# Nanobody swaps against an archaeal SCP domain protein

The target is an SCP domain-containing protein from Candidatus Woesearchaeota archaeon.

Target sequence: MAFYDSDKHLIPIMMQLIAENVGEKTYDFELARECSRHAVRMSHIGECFSSDAFSFIGVPENVLSEIIFDGDFVGTAEKIVERLLSSPKHRNKIEQYPIIGIGTSVGYGLCGETRLYVVQRFRC

Starting nanobody, numbered sequentially along the chain: QVQLVESGGGLVQAGGSLRLSCAASGFTISKHSVYWYRQAPGKEREWVAAIRKLLKSIEYADSVKGRFTISRDNAKNTVYLQMNSLKPEDTAVYYCYVTSSEDYWGQGTQVTVSA

Co-folded model of the target and the binder:
């Protein structure tokens, strides 16, 4: 059975994985709302890119996407976090900041594959 | 150089068993989540089973629960998919997959289950 639900179902999974592997974070709904807006932008374009391409946002940010295969929605969330933690640039932000917001959007990549787009933003 | 090589596929009668292998080189497979997917002709690739590193769990798709078992042999740097009580509906190309900073796929191994 596949999860076809909104980004709300994936974000608690990602937060749990971050807490268990890095440490507890406080979730910021304002950051998350802005993350969601950028995730939607990326999903409409079909590419990952920094928010700095449009305006200076003043906070650290991670962006990533992952292919969604049928029946593997939970695994997609895990793959996202595993890839972020495997990259020093991304991992350092997750480790350094106590406050996080996460936004997600489902869209198509440039080759027509279904993808989950993820944005994280951080603050002190 | 990272590589995943699947093997162990073949033709088997319904009710039979096969064990697929996914041998890794260029990295230590036990440090990653490992997934099995399959793709039947004319269908989308679908998830079958996983050893999940971060969630510290072994999970199966509902369609294979109780029949398939994923396991790992760290000394051989290999993950297995034991497939028992095979059905014609299990006919597909089976792929192993690992993610880290990049995605790594094997080339696939064909499993054909005859009635």
């Amino acid at each position: 059975m596949a999860f076809y639900d909104s980004d709300k179902h994936l974000i608690p999974i990602m937060m749990q994985l971050i807490a268990e592997n890095v440490g507890e974070k406080t979730y910021d709904f304002e950051l998350a709302r802005e993350c969601s807006r950028h995730a939607v932008r990326m999903s409409h374009i079909g590419e990952c890119f920094s928010s700095d391409a449009f305006s200076f946002i003043g906070v650290p940010e991670n962006v990533l996407s992952e292919i969604i295969f049928d029946g593997d929605f939970v695994g997609t969330a895990e793959k996202i976090v595993e890839r972020l933690l495997s990259s020093p640039k991304h991992r350092n932000k997750i480790e350094q900041y106590p406050i996080i917001g996460i936004g997600t959007s489902v869209g198509y990549g440039l080759c027509g594959e279904t993808r989950l787009y993820v944005v994280q933003r951080f603050r002190c | 150089q990272v590589q995943l090589v699947e093997s162990g596929g073949g033709l088997v009668q319904a009710g039979g068993s096969l064990r697929l292998s996914c041998a890794a080189s260029g990295f230590t497979i036990s440090k990653h989540s490992v997934y099995w997917y399959r793709q039947a002709p004319g269908k989308e690739r679908e998830w079958v089973a996983a050893i999940r590193k971060l969630l510290k769990s072994i999970e199966y798709a509902d369609s294979v629960k109780g029949r398939f078992t994923i396991s790992r042999d760290n000394a051989k740097n290999t993950v297995y998919l034991q497939m028992n009580s095979l059905k014609p509906e299990d006919t597909a190309v089976y792929y192993c997959y690992v993610t880290s900073s990049e995605d790594y796929w094997g080339q696939g191994t064909q499993v054909t289950v005859s009635a």

None of these nanobodies has been made or tested, so every structure and binding effect here is a computed prediction.

## The CDR2 and CDR3 loops

The first variant combines p.Leu55Met in CDR2 with p.Ser101Ala in CDR3, and predicted binding is improved. Met55 keeps leucine's contacts with target Leu17 and Glu78, and its longer, flexible side chain also reaches Val74. Where Ser101 only grazed target Arg83 and Ser86, Ala101 rests against Ser86 and Ser87. Either closer fit could explain the gain. Both swaps carry forward into the reference, the best design so far.

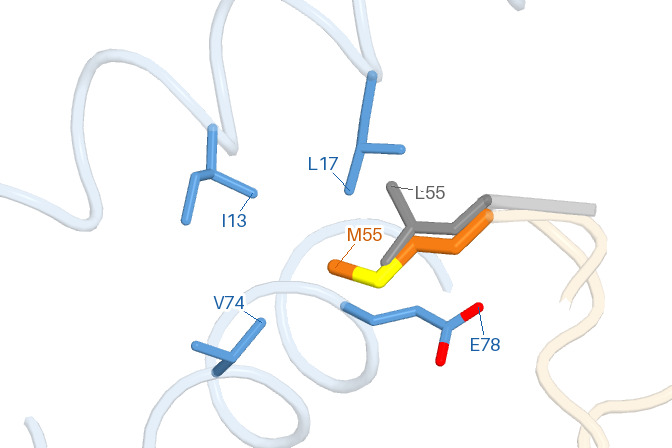
The p.Leu55Met swap beside target Ile13, Leu17, Val74 and Glu78, with the old side chain gray, the new one orange and target residues blue. Each close-up shows one of several predicted models, with close polar atoms joined by dashes; only those that persist from model to model count as bonds in the text.

With p.Tyr97Glu in CDR3, predicted binding is improved again. Tyrosine lay against target Lys79, whereas glutamate forms a salt bridge with it. Elsewhere, binder Lys53 gains contact with target Glu82, and binder Glu46 no longer sits near the like-charged target Asp70. The new charge pairing plausibly helps offset the hydrogen bonds lost by binder Tyr35 and Tyr37. Glu97 joins the reference.

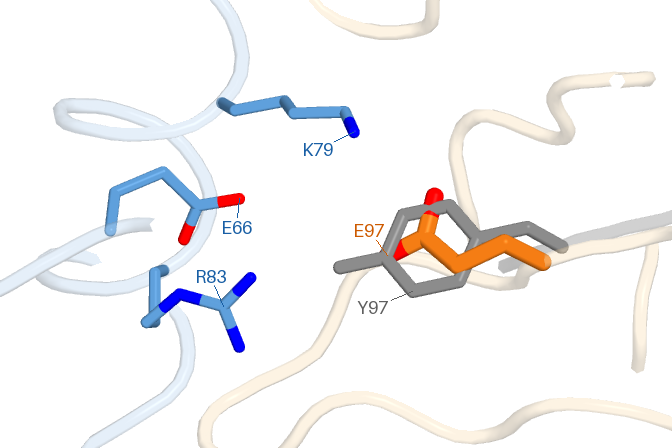
The p.Tyr97Glu swap with target Glu66, Lys79 and Arg83.

## Side chains facing the target's helices

Next comes p.Leu54Tyr in CDR2, for which predicted binding is sharply reduced. Leu54 nestles among target Asn21, Glu78, Val81 and Glu82, and its backbone hydrogen-bonds to Glu78. The tyrosine variant has no reliable placement on the target, perhaps because a long, rigid ring does not fit this spot. Leucine stays.

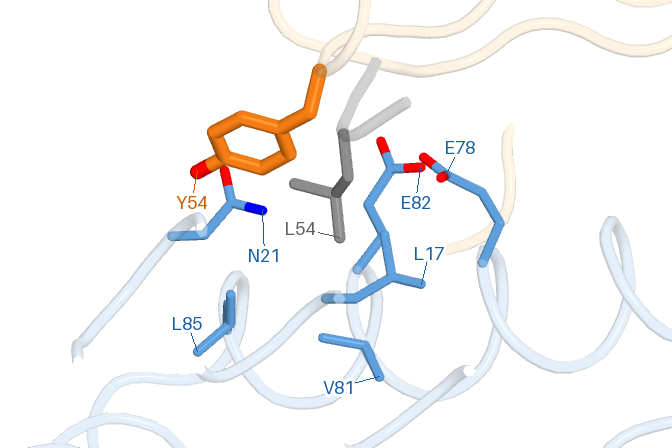
The p.Leu54Tyr swap, overlaid on the reference pose, near target Leu17, Asn21, Glu78, Val81, Glu82 and Leu85.

The CDR3 swap p.Ser100Leu leaves predicted binding greatly reduced. Ser100 makes a backbone hydrogen bond to target Arg83. Leu100 loses that bond and merely brushes Arg83 and Ser86, so its extra hydrophobic surface appears to find little to cover. The reference keeps serine.

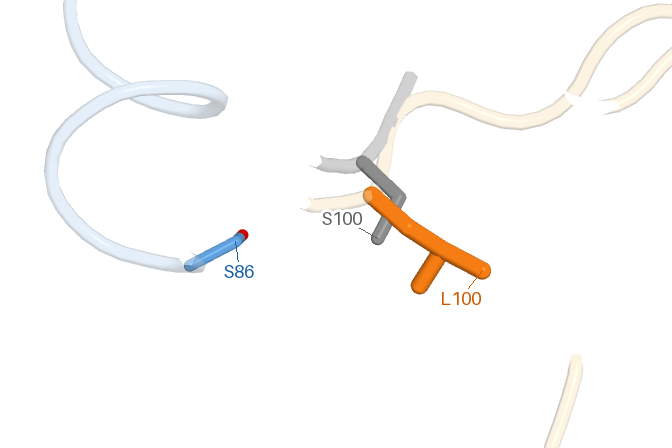
The p.Ser100Leu swap next to target Ser86.

One position earlier, p.Thr99Tyr also gives strongly reduced predicted binding. The compact threonine sits against target Lys79 and Glu82. With tyrosine, the complex cannot be modelled with confidence. Crowding against the helix is a reasonable guess, and the swap is dropped.

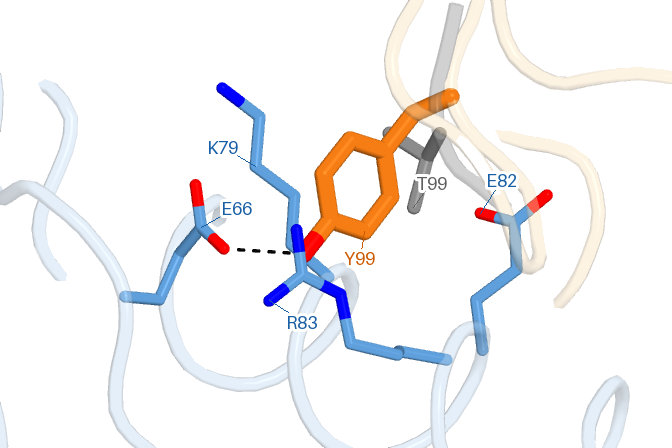
The p.Thr99Tyr swap among target Glu66, Lys79, Glu82 and Arg83.

For p.Ser100Val, predicted binding is reduced by a wide margin. Valine retains serine's backbone hydrogen bond to target Arg83, so the contacts do not explain the drop. Taken with the leucine variant, this suggests that position 100 prefers a small or polar side chain to a branched hydrophobic one. Ser100 remains.

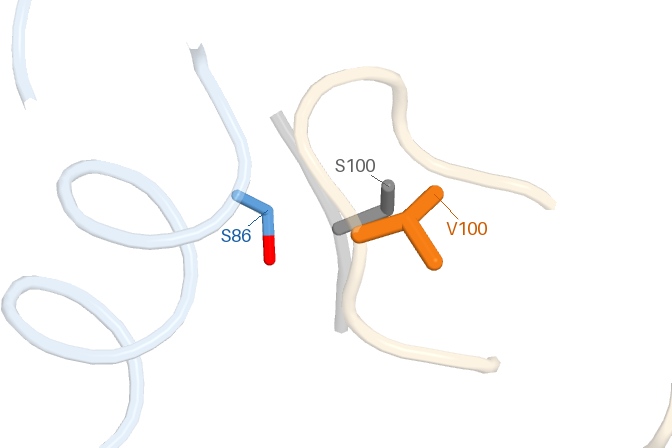
The p.Ser100Val swap next to target Ser86.

Back in CDR2, p.Leu54Met reduces predicted binding, though less severely than tyrosine does. Methionine keeps all of leucine's target partners and adds Leu17, so no missing contact accounts for the result. Leucine's compact shape may simply fit better, with less flexibility to give up on binding. The swap is not kept.

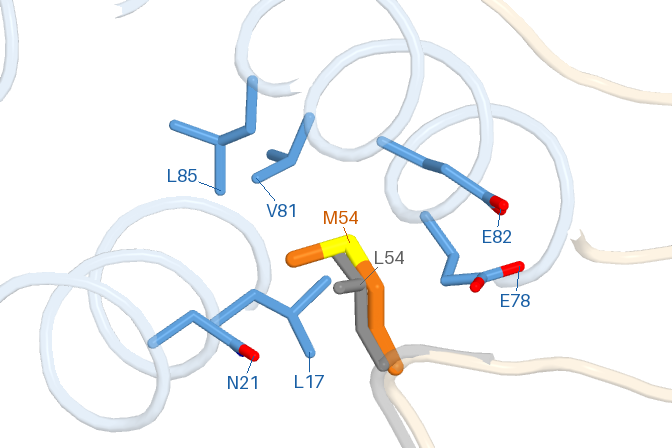
The p.Leu54Met swap near target Leu17, Asn21, Glu78, Val81, Glu82 and Leu85.

Pairing p.Leu54Lys with p.Thr99Arg leaves predicted binding much reduced. Both original residues lie against the helix that carries target Glu82, and the variant yields no dependable complex. Despite the nearby glutamates, long positive side chains may suit these close contacts poorly, and Arg99 would neighbor target Lys79. The two effects cannot be separated, and neither swap is retained.

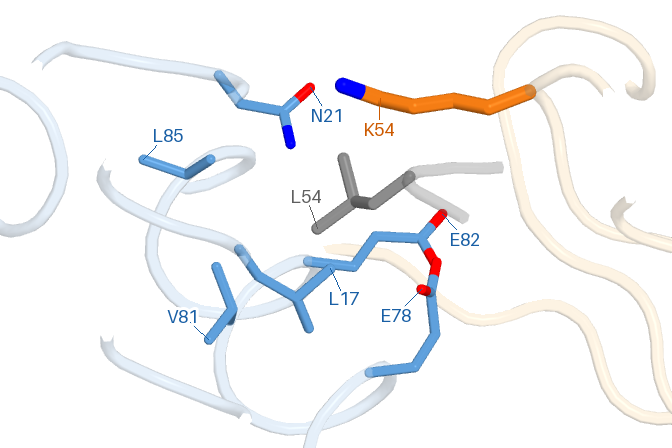
The p.Leu54Lys swap, overlaid on the reference pose, near target Leu17, Asn21, Glu78, Val81, Glu82 and Leu85.

## Positions 52 and 99, near target Glu78 and Lys79

With p.Arg52Phe in CDR2, predicted binding is heavily reduced. Arg52 forms a salt bridge with target Asp72 and lies along Glu78, a natural setting for a positive charge. Phenylalanine cannot form that bridge and ends up at a different patch, against target Phe49 and Ala53. Binder Thr99 and Ala101 also lose their respective contacts with target Glu82 and Ser87. Arginine stays.

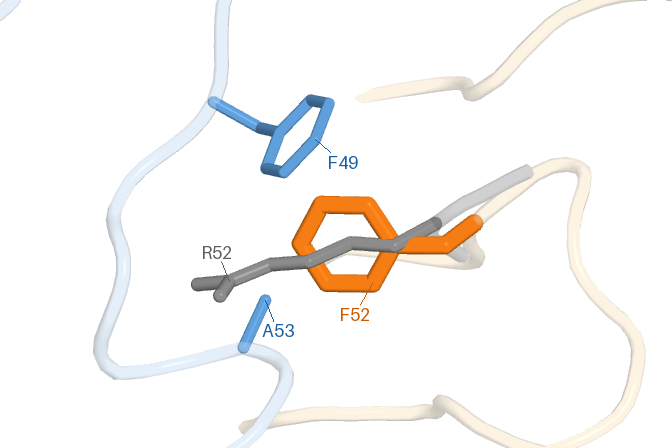
The p.Arg52Phe swap beside target Phe49 and Ala53, with the reference binder overlaid on the new pose.

Predicted binding is likewise far reduced for p.Arg52Tyr, and no credible pose emerges. Tyrosine can donate a hydrogen bond, but that is probably a poor substitute for arginine's charge beside target Asp72 and Glu78. The reference stands.

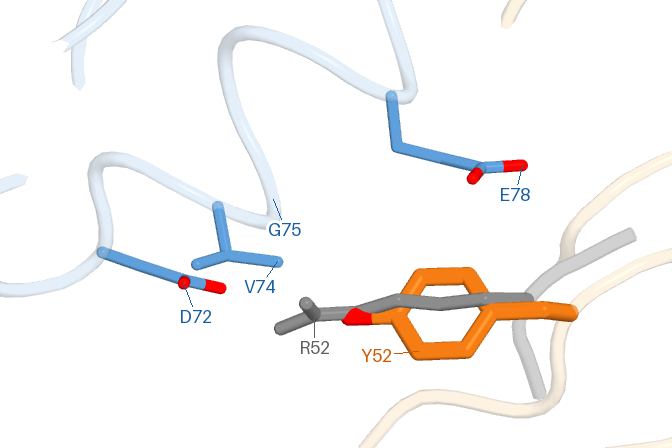
The p.Arg52Tyr swap, overlaid on the reference pose, near target Asp72, Val74, Gly75 and Glu78.

In CDR3, p.Thr99Ile gives greatly improved predicted binding. Isoleucine keeps threonine's contacts with target Lys79 and Glu82 and extends to Arg83. These charged residues have hydrocarbon stems, which a modest hydrophobic side chain can cover. Isoleucine also branches near the backbone as threonine does, so it may fit where tyrosine apparently cannot.

Other parts of the interface tighten too. Binder Tyr35 regains its hydrogen bond to target Glu78, while framework Trp47 gains a backbone-to-backbone hydrogen bond with target Asp70 and a contact with Gly71. The variant with Ile99 becomes the reference.

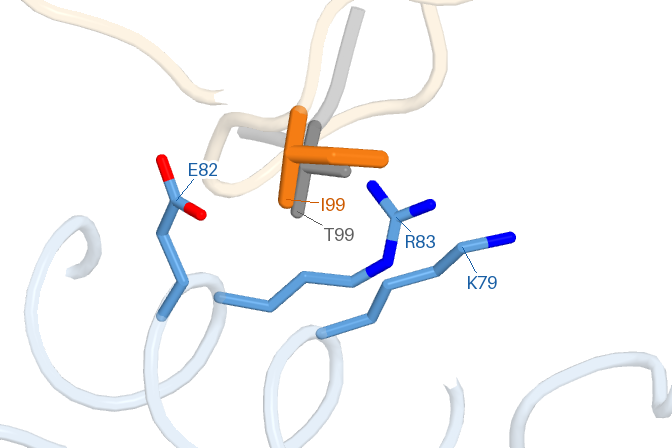
The p.Thr99Ile swap against target Lys79, Glu82 and Arg83.

## Position 97 and the surrounding polar contacts

When p.Tyr35Arg in CDR1 is combined with p.Glu97His, predicted binding is sharply reduced. In the reference, Tyr35 touches target Asp72 and Lys79 and hydrogen-bonds to Glu78. Glu97 now bridges to both target Lys79 and Arg83, despite lying near the negative Glu66.

Arg35 makes new salt bridges with target Asp72 and Glu78, but His97 has no lasting contact, and the nanobody shifts. Binder Ser33 loses its hydrogen bonds to target Glu82, and binder Tyr37 loses its bond to Lys79. The new contacts seem not to repay this disruption, and both swaps are set aside.

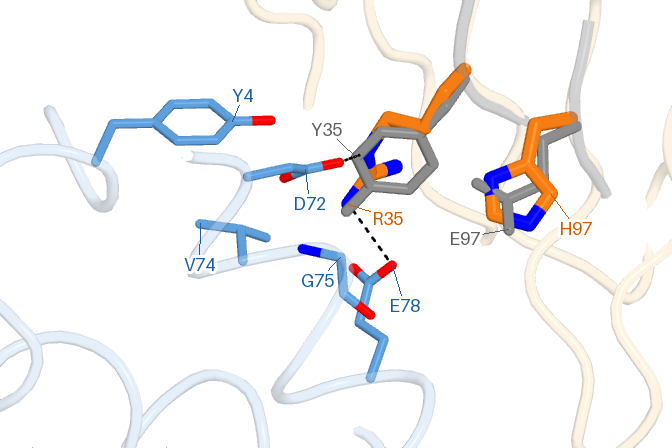
The p.Tyr35Arg and p.Glu97His variant near target Asp72, Val74, Gly75 and Glu78, with the reference binder overlaid on the new pose.

The CDR3 pair p.Glu97Leu and p.Asp103Leu leaves predicted binding greatly reduced, with no trustworthy pose. Both acids form salt bridges with target Arg83, and Glu97 also pairs with Lys79. Leucines would remove any repulsion from target Glu66, but giving up the bridges probably costs more. Both acids stay.

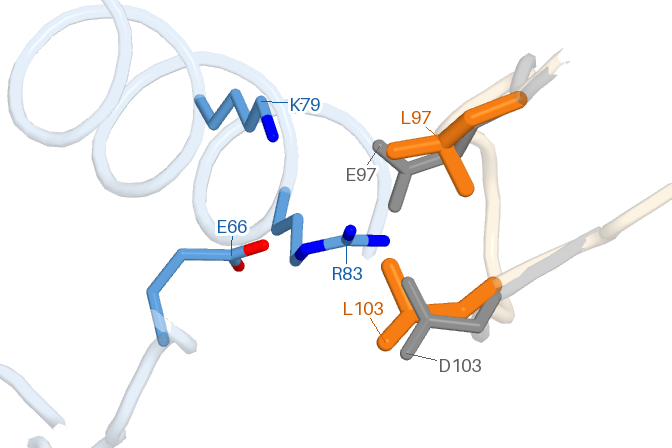
The p.Glu97Leu and p.Asp103Leu swaps, overlaid on the reference pose, near target Glu66, Lys79 and Arg83.

For p.Tyr35Phe together with p.Glu97Tyr, predicted binding is strongly reduced and the placement becomes uncertain. Phenylalanine lacks the hydroxyl for bonding to target Glu78, and tyrosine lacks the charge for pairing with Lys79 and Arg83. Returning to Tyr97 undoes an earlier gain, but how much Phe35 adds to the loss is unknown. Neither is adopted.

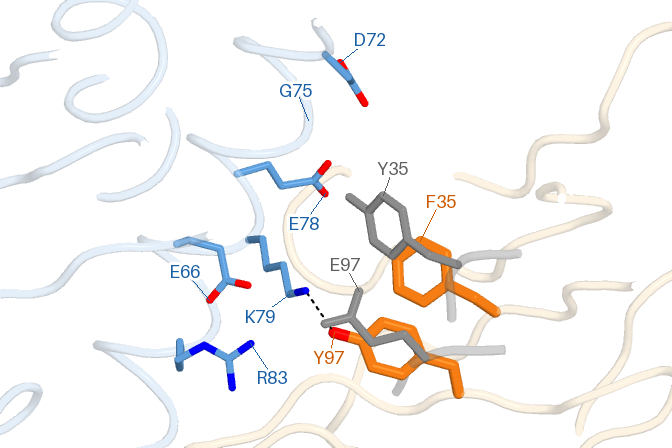
The p.Tyr35Phe and p.Glu97Tyr swaps among target Glu66, Asp72, Glu78, Lys79 and Arg83.

Combining p.Arg52Tyr with p.Glu97Tyr also gives much reduced predicted binding. The pair removes the charges that bridge to target Asp72, Lys79 and Arg83, and no convincing complex results. Each tyrosine has already fared worse than its charged counterpart in a single-swap comparison, so both may contribute. The reference holds.

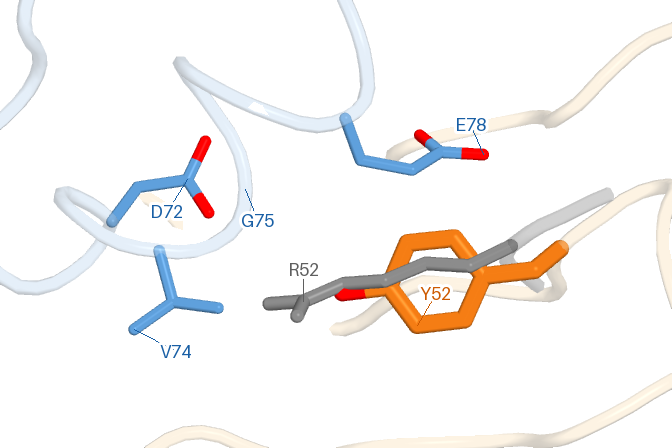
The p.Arg52Tyr swap from this pair, overlaid on the reference pose, near target Asp72, Val74, Gly75 and Glu78.

## Charged residues across the CDR loops

With p.Arg52His alone, predicted binding is steeply reduced. Histidine touches and hydrogen-bonds to target Glu78, but the salt bridge to Asp72 is gone. The Tyr35 and Trp47 contacts that arrived with Ile99 disappear as well. A shorter, mostly neutral side chain seems unable to replace arginine, which is retained.

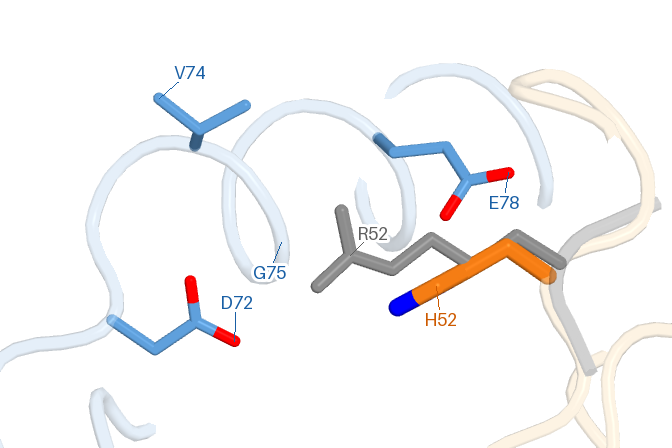
The p.Arg52His swap near target Asp72, Val74, Gly75 and Glu78.

Predicted binding is greatly reduced when p.Lys31Glu in CDR1 accompanies p.Arg52Ser, and the pose is unresolved. Lys31 has no persistent target contact, whereas Arg52 holds the bridge to target Asp72. The other variants at position 52 make serine the likelier cause, though the glutamate is not tested alone. Both are discarded.

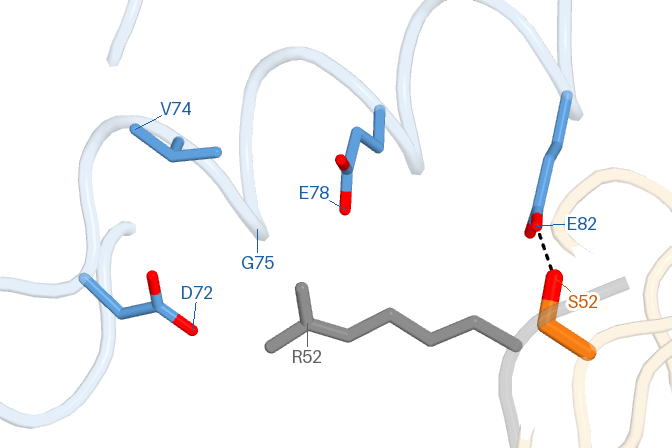
The p.Arg52Ser swap near target Asp72, Val74, Gly75, Glu78 and Glu82.

The combination of p.Ile99Thr and p.Asp103Thr leaves predicted binding far reduced. Thr99 touches the same target residues as isoleucine, though with less hydrophobic surface. Thr103 hydrogen-bonds to target Glu66 but gives up aspartate's salt bridge to Arg83. That arginine also loses its bridge to binder Glu97 and its bonds to the backbone of binder Ser100 and Glu102, while gaining one to Ala101. Both the reversal at 99 and the thinner network around Arg83 may matter. Neither swap is kept.

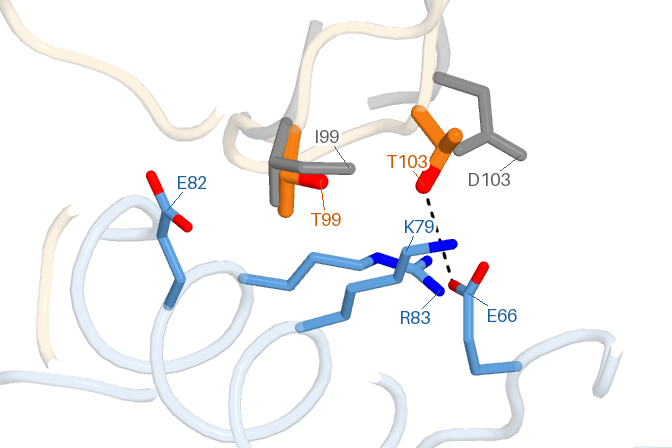
The p.Ile99Thr and p.Asp103Thr swaps with target Glu66, Lys79, Glu82 and Arg83.

## The whole interface

The best design carries p.Leu55Met, p.Tyr97Glu, p.Thr99Ile and p.Ser101Ala. Its predicted binding is greatly improved over the start, and its interface is modelled with confidence.

Final nanobody: QVQLVESGGGLVQAGGSLRLSCAASGFTISKHSVYWYRQAPGKEREWVAAIRKLMKSIEYADSVKGRFTISRDNAKNTVYLQMNSLKPEDTAVYYCEVISAEDYWGQGTQVTVSA

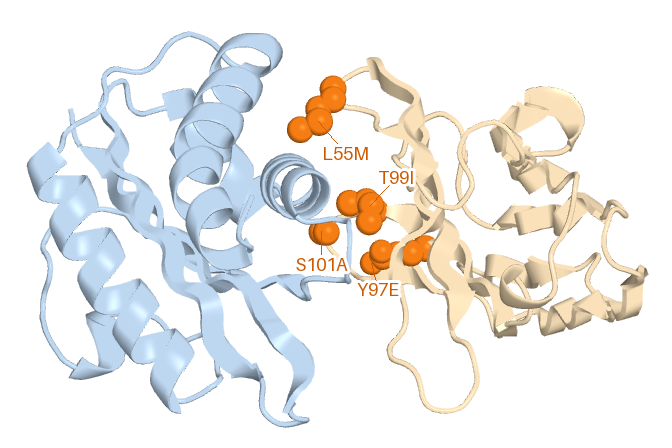
The final complex, with the target pale blue, the binder pale orange and side chains that differ from the start as orange spheres.

The predictions favor a binder that matches the target's charges patch by patch. Binder position 52 needs arginine beside target Asp72 and Glu78. Position 97 does best with glutamate facing target Lys79 and Arg83, and Asp103 supports that network, although it is changed only in pairs.

Along the target's helices, the models favor carefully sized hydrophobic side chains on the binder: isoleucine at 99 and leucine at 54, with Met55 and Ala101 supported as a pair. Position 100 does best as a small, polar serine. Binder Ser33 and Tyr35 supply hydrogen bonds to the helix, while framework Tyr37, Arg45, Trp47 and Trp105 meet the target loop from Phe69 to Asp72. Of these six, only Tyr35 is varied, and never alone.

The predictions argue against aromatic rings at binder positions 52, 54 and 99, branched hydrophobic residues at 100, and any trade that sacrifices the salt bridges to target Asp72, Lys79 or Arg83.